Shaping a minibinder against a DUF5655 domain-containing protein

The target is a DUF5655 domain-containing protein with this sequence: MNLQASGAADCVEARWQRLPTTWRLMHERGGSPVLSRGVLALIEAASAEPSLRRLYPFTTRFTLWFSARTSHPFEVVAPAVEPLPGGRFQVLSPTRKRVIGEADTARAAVALVVAGLAQAPYSDPDSDPDADSDPDA

The binder, 90 residues long, starts as: MKTLLEILKENLDELFEYAKKLGLDGPLIILRDKKTGYPIPAWVELEDGKIYIEVEDSYYPSDYKVDLENNKIYYSDGEVREVEVYNRNL

The predicted pose of the binder on its target:
Amino acid sequence: MNLQASGAADCVEARWQRLPTTWRLMHERGGSPVLSRGVLALIEAASAEPSLRRLYPFTTRFTLWFSARTSHPFEVVAPAVEPLPGGRFQVLSPTRKRVIGEADTARAAVALVVAGLAQAPYSDPDSDPDADSDPDA
Amino acid sequence: MKTLLEILKENLDELFEYAKKLGLDGPLIILRDKKTGYPIPAWVELEDGKIYIEVEDSYYPSDYKVDLENNKIYYSDGEVREVEVYNRNL
Repeated sequence: MNLQASGAADCVEARWQRLPTTWRLMHERGGSPVLSRGVLALIEAASAEPSLRRLYPFTTRFTLWFSARTSHPFEVVAPAVEPLPGGRFQVLSPTRKRVIGEADTARAAVALVVAGLAQAPYSDPDSDPDADSDPDA
Repeated sequence: MKTLLEILKENLDELFEYAKKLGLDGPLIILRDKKTGYPIPAWVELEDGKIYIEVEDSYYPSDYKVDLENNKIYYSDGEVREVEVYNRNL
């Protein structure tokens, strides 16, 4: 007997259905078509990965994030990923303070995200409390 | 000069008819941060005759509240963004 844990699975599925629609329309009408197309490509590639499909995807600006929780406070558990203006993709630590890698395609970038997720609970050296704020000179 | 609320009310039927044509649960509009020009995708919802907006920019350190009458988004960290409709006719 498979019992659903609350409504969390329904919220995650609804999110994966809505987010590509949002970014398709952003690409068509949002005024930043290259970046928006990149976000859409990332969402589509990520939706095909079972380990990411279980997580709650959300975006801020042009960055795609993955949360273990479906409501506030979100719990970011995977590297973040975003398109670059030149058509490449950048993969960032969950805190965005460190570049983990770059890739030529959304699929390759998402593969880096999956690899970073598989190493959770990876203790990111940059996650020391307040030890490494934004660099200054 | 027009508030977000006035714009949405004036165009509500057209927005929902277009959303329905696209197979969406409700209208998607694009707001613009007036200071930076940054576009903000937002979903329009109607509940008990009242209009609400859900913005996509909901990263977990900052929750938000949309003031449709003053064209502002207030964030829980104290930031305030002044916004306008960028592309309301989808």

One part of the target's site is helical, with Thr21, Thr22, Leu25 and Met26 lying between Arg15 and Arg18 at one end and Arg29 at the other. Another part comprises a strand carrying Phe58, Thr59 and Thr60, and loops carrying Arg61, His72, Pro73 and Phe74. All structures and binding effects here are computed rather than measured, and may be mistaken.

Each mutant is compared with the parent sequence, meaning the best design so far. Replacements are always in the binder.

What happens if we change leucine 90 to tyrosine? The replacement is predicted to be tolerated, with no real gain, so the parent sequence stays. Leucine at the binder's tail rests against the target's Arg29, whereas tyrosine finds no lasting partner. That contact appears dispensable.

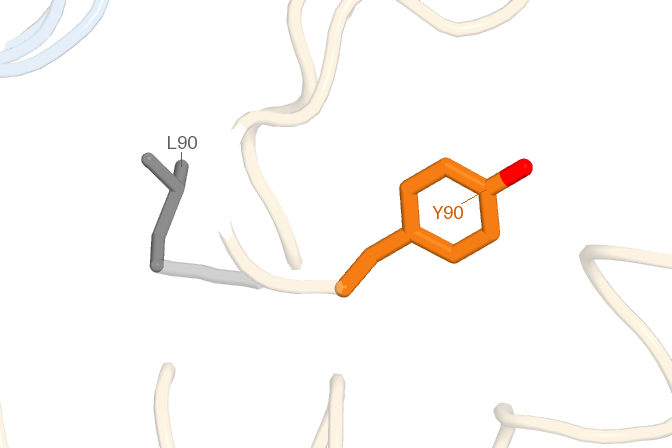
Leucine 90 to tyrosine, with the old binder overlaid on the new pose and no target residue near enough to draw; close-ups show old side chains in gray, new ones in orange and target residues in blue. Throughout, dashed lines are the polar contacts of just the one model drawn; the text counts only contacts that most of the models share.

How about tyrosine 38 to methionine? This is predicted to be harmless, though no better, and is not kept. From the binder's second strand, either side chain lies against the target's Arg61 and Phe62, suggesting that this spot does not require an aromatic ring.

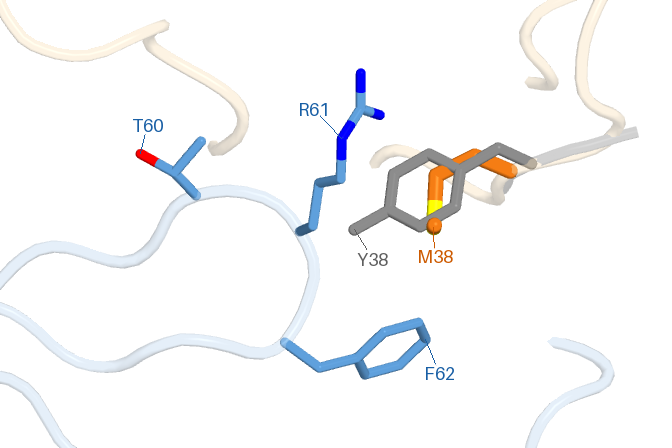
Tyrosine 38 to methionine, beside the target's Thr60, Arg61 and Phe62.

What does glutamate 47 to lysine do? The mutant outperforms in silico and becomes the parent sequence. Neither residue at this second-strand position keeps in touch with the target, so the contacts leave the gain unexplained.

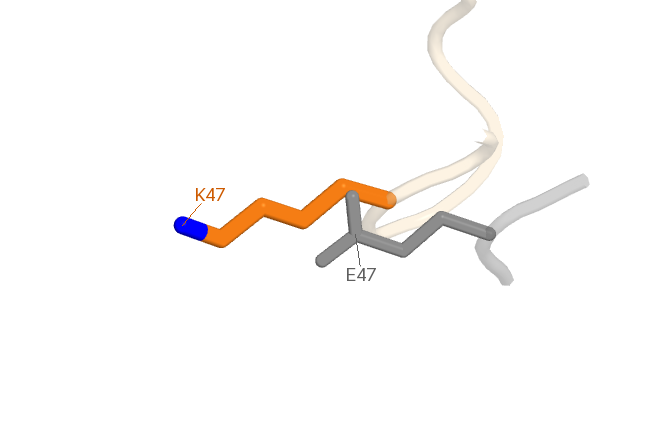
Glutamate 47 to lysine, with no target residue close enough to show.

What should we expect from isoleucine 30 to tyrosine? The modelled interface deteriorates, and isoleucine stays. On the binder's first strand, isoleucine fits against the target's Leu25, Met26 and Arg29. Tyrosine adds hydrogen bonding to the backbone at the target's Thr22 and Met26, but gives up Arg29. A compact branched side chain probably suits this helix surface better, and new hydrogen bonds need not mean progress.

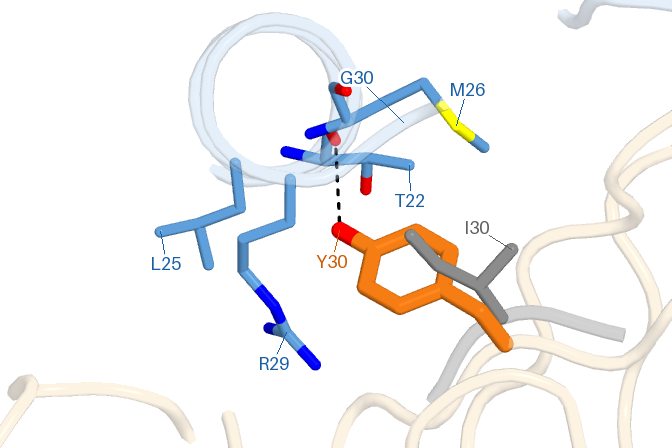
Isoleucine 30 to tyrosine, with the target's Thr22, Leu25, Met26, Arg29 and Gly30.

Suppose we combine aspartate 25 to glutamate with proline 61 to tyrosine? The pair is predicted to be advantageous, and both are carried forward. Both sit in binder loops. Position 25 has no stable contact either way, and position 61 only grazes the target's Pro73 before and after. The contacts offer no explanation, and neither replacement can be credited alone.

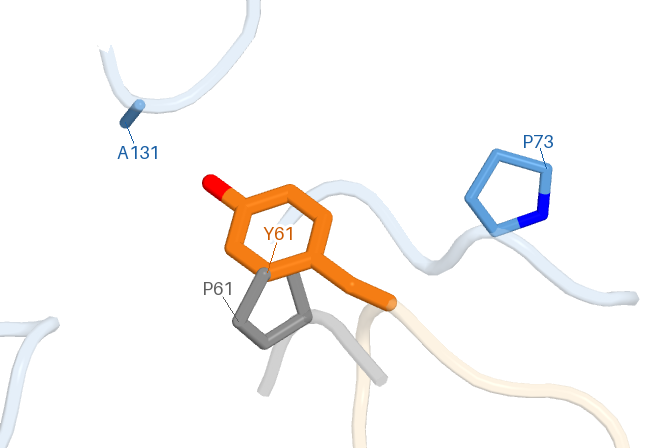
Proline 61 to tyrosine, near the target's Pro73 and Ala131.

Where does glutamate 56 to histidine, together with aspartate 63 to glutamine, take us? This mutant underperforms badly in silico and is dropped. The binder's loop residue Glu56 forms a salt bridge with the target's Arg15, touches Leu19 and hydrogen-bonds to both the side chain and backbone of Thr59. Histidine manages a hydrogen bond to Arg15 and leans on Arg18, but loses the rest. Meanwhile, binder position 63 lets go of the target's His72. Losing the charged network is a plausible cause, although the two effects cannot be separated.

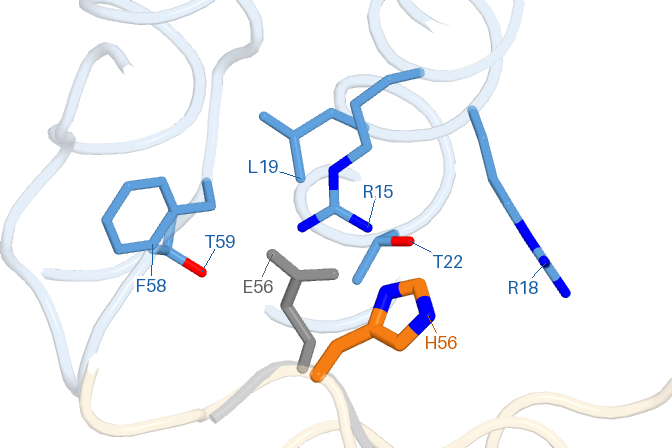
Glutamate 56 to histidine, among the target's Arg15, Arg18, Leu19, Thr22, Phe58 and Thr59.

And serine 58 to leucine? It is expected to help, and joins the parent sequence. In this binder loop, serine already touches the target's Phe58 and Phe74 and hydrogen-bonds through its backbone to Thr60. Leucine retains all this and adds a hydrogen bond between its backbone and that of the target's Thr59. Its larger nonpolar side chain probably fills the space by the two rings better, steadying the loop.

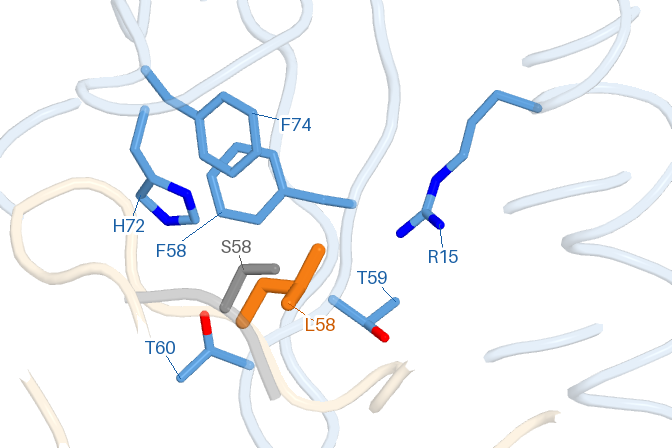
Serine 58 to leucine, with the target's Phe58, Thr59, Thr60 and Phe74.

What follows from leucine 28 to lysine? The replacement is predicted to be severely damaging and is discarded. Leucine, on the binder's first strand, nestles against the target's Thr22 and Leu25. With lysine, no reliable binding arrangement emerges, so we can read no new contacts. A positive charge is presumably unwelcome on a largely nonpolar patch flanked by arginines.

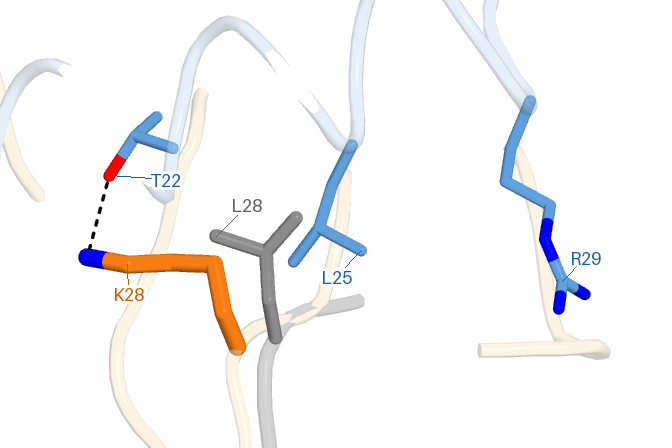
Leucine 28 to lysine, near the target's Thr22, Leu25 and Arg29.

How does the binder fare with proline 41 to isoleucine plus glutamate 54 to glutamine? The modelled interface deteriorates sharply, and neither is kept. On the second strand, isoleucine preserves proline's contacts with the target's Thr22 and Met26 and adds Trp23. On the third, neutral glutamine loses glutamate's salt bridge to the target's Arg18. The binder also shifts, and its Trp43 no longer hydrogen-bonds to the target's Thr22. Added bulk, lost charge or both could be responsible.

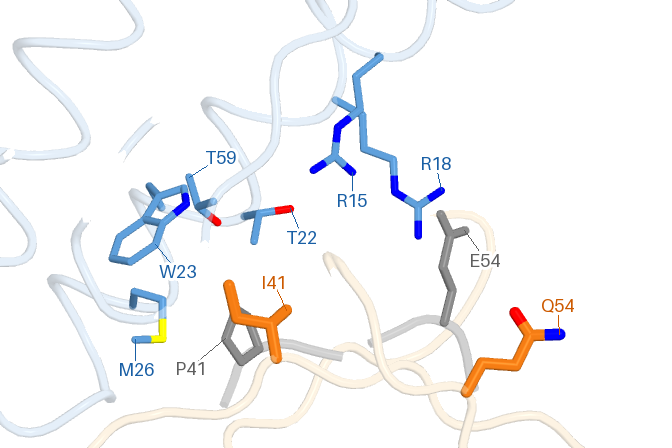
Proline 41 to isoleucine and glutamate 54 to glutamine, with the target's Arg18, Thr22, Trp23 and Met26.

What comes of leucine 28 to phenylalanine alongside proline 39 to serine? Together they are predicted to be helpful, and both enter the parent sequence. Phenylalanine covers the target's Thr22 and Leu25, as leucine does, and also reaches Met26. Serine, on the second strand, keeps the target's Met26 but loses Phe62. Elsewhere, the binder's Glu25 gains a salt bridge to the target's Arg18, and its Trp43 meets the target's Leu25. Broader nonpolar coverage of the helix may explain the gain, but the credit belongs to the pair.

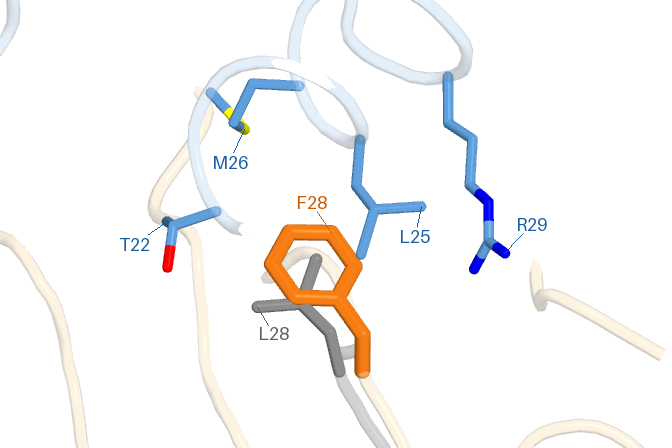
Leucine 28 to phenylalanine, against the target's Thr22, Leu25, Met26 and Arg29.

What about tyrosine 59 to glutamate? This is expected to hurt, so tyrosine remains. The backbone hydrogen bond from this binder loop to the target's His72 survives, but the side chain's contact with Thr60 disappears. The ring seems to supply packing that a carboxylate cannot, however rich in arginine the site is.

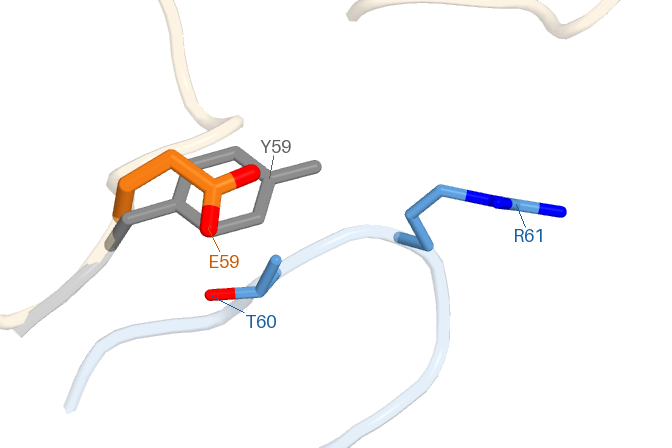
Tyrosine 59 to glutamate, beside the target's Thr60 and Arg61.

What if we take leucine 58 to serine in the present parent sequence? The mutant underperforms in silico and is set aside. Serine keeps the backbone hydrogen bond to the target's Thr60 and touches His72, but here it loses Phe58, Phe74 and the backbone pairing with Thr59. This agrees with the earlier comparison of the two residues.

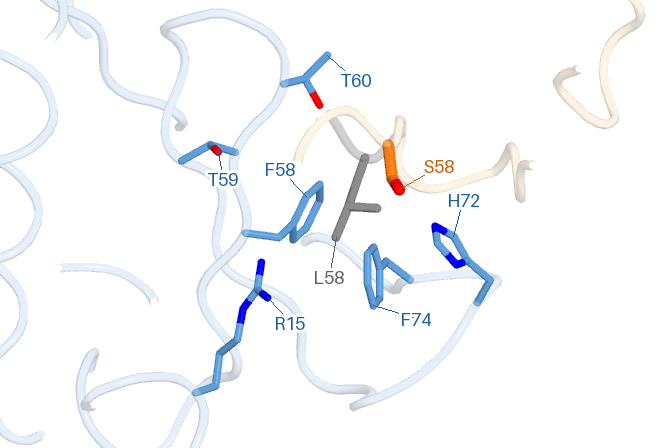
Leucine 58 to serine, with the target's Phe58, Thr59, Thr60, His72 and Phe74.

How does leucine 58 to glycine compare? It is predicted to be harmful, and leucine stays. Glycine retains only the backbone pairing with the target's Thr59. The binder moves, and its Tyr59 loses the target's Thr60 and His72. With no side chain against the phenylalanines, the loop probably lacks an anchor.

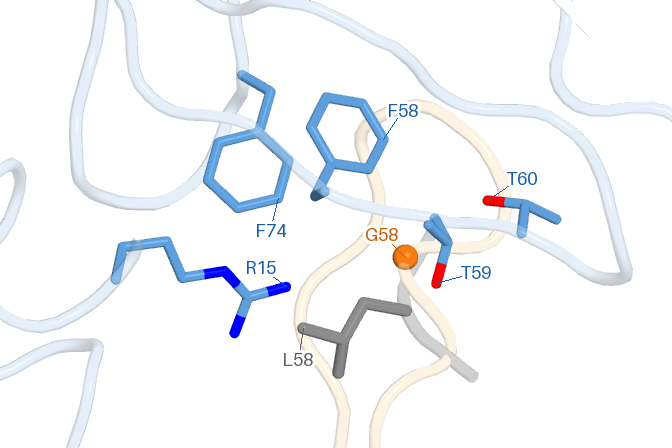
Leucine 58 to glycine, near the target's Phe58, Thr59, Thr60 and Phe74.

What is the effect of glutamate 56 to glutamine? The modelled interface deteriorates, and the parent sequence stands. Glutamine still hydrogen-bonds to the target's Arg15 and touches Thr22, but the salt bridge and the Leu19 contact vanish. The binder shifts, and its Leu58 loses the target's Phe58 and Thr60. Because glutamine is so close to glutamate in shape, this single replacement points to the negative charge as what matters.

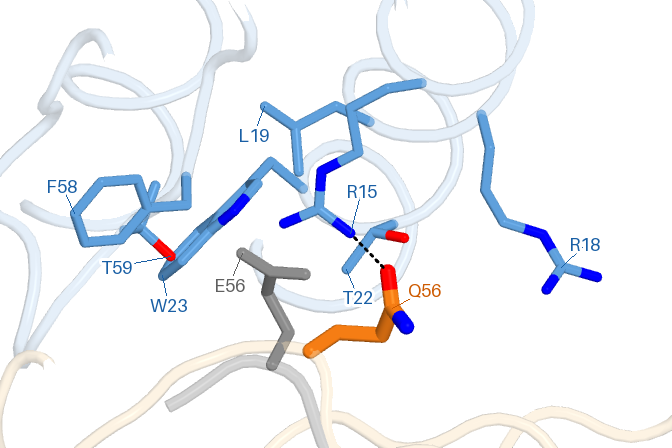
Glutamate 56 to glutamine, with the target's Arg15, Leu19, Thr22 and Thr59.

What do leucine 58 to proline and asparagine 89 to proline do together? They are predicted to be damaging, and neither is adopted. The binder's Pro58 merely brushes the target's Thr59, Thr60 and Arg61, while position 89, in the tail, loses the target's Arg29 and the pose changes. Proline restricts the backbone and has no amide hydrogen to donate, which may disrupt the loop's hydrogen bonds, though the tail could share the blame.

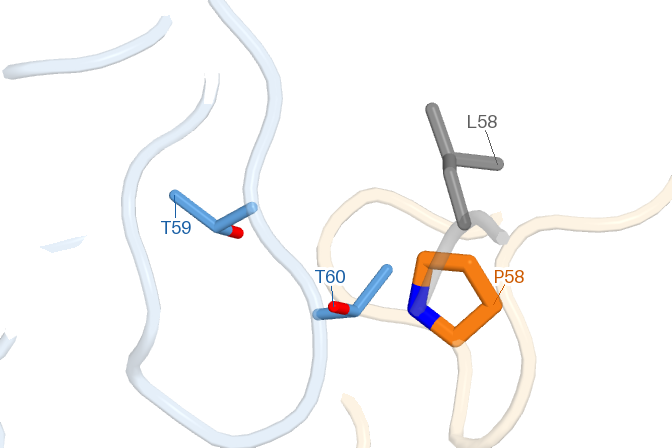
Leucine 58 to proline, with the old binder overlaid on the new pose, by the target's Thr59 and Thr60.

And if we pair phenylalanine 28 to arginine with glutamate 56 to lysine? The combination is expected to hurt greatly and is rejected. No trustworthy pose is found. The parent's Phe28 covers the target's Thr22, Leu25 and Met26, and its Glu56 pairs with the target's Arg15. Positive charge at either position plausibly conflicts with those surroundings, consistent with the earlier mutants, but we cannot apportion the loss.

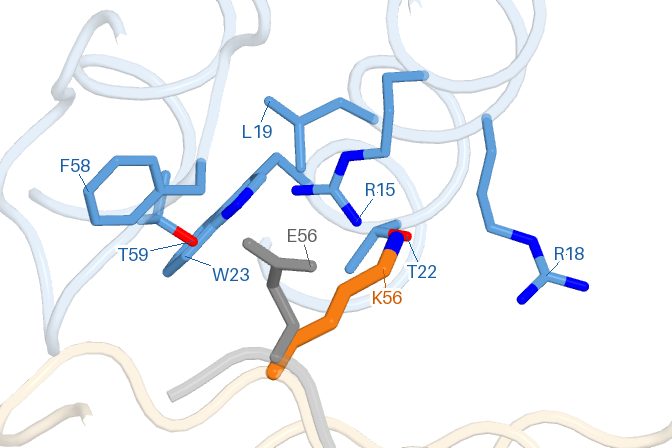
Glutamate 56 to lysine, overlaid on the parent's pose, with the target's Arg15, Arg18, Leu19 and Thr59.

The best design overall carries aspartate 25 to glutamate, leucine 28 to phenylalanine, proline 39 to serine, glutamate 47 to lysine, serine 58 to leucine and proline 61 to tyrosine. It far outperforms the starting binder in silico, and its interface is predicted with confidence.

Its sequence is: MKTLLEILKENLDELFEYAKKLGLEGPFIILRDKKTGYSIPAWVELKDGKIYIEVEDLYYYSDYKVDLENNKIYYSDGEVREVEVYNRNL

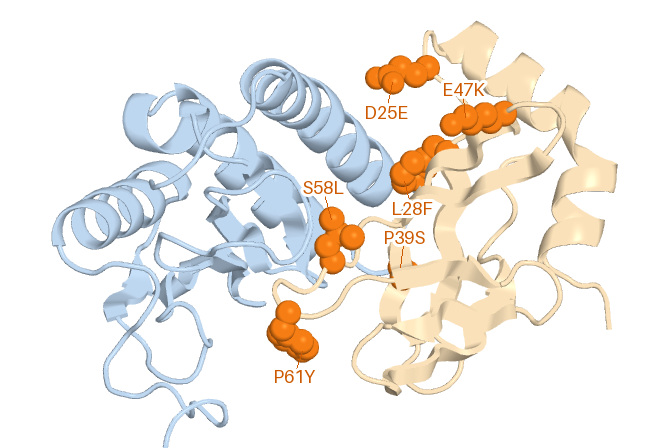
The final complex, with the target in pale blue, the binder in pale orange and side chains that differ from the start as orange spheres.

So what does this target want? The predictions favor nonpolar coverage of its helix at Thr22, Leu25 and Met26, supplied by the binder's Phe28, compact Ile30, Pro41 and Trp43, the last never varied itself. They favor acidic side chains facing the target's arginines: most clearly the binder's Glu56 at Arg15, and less certainly its Glu54 and Glu25 at Arg18. In the binder's loop, they favor leucine at 58 against the target's Phe58 and Phe74, and tyrosine at 59 against the target's Thr60, with backbone hydrogen bonds intact.

Binder positions 38 and 90 appear more forgiving. The predictions argue against positive charge at 28, removing the negative charge at 56, tyrosine at 30, glutamate at 59, and small residues or, more tentatively, proline at 58.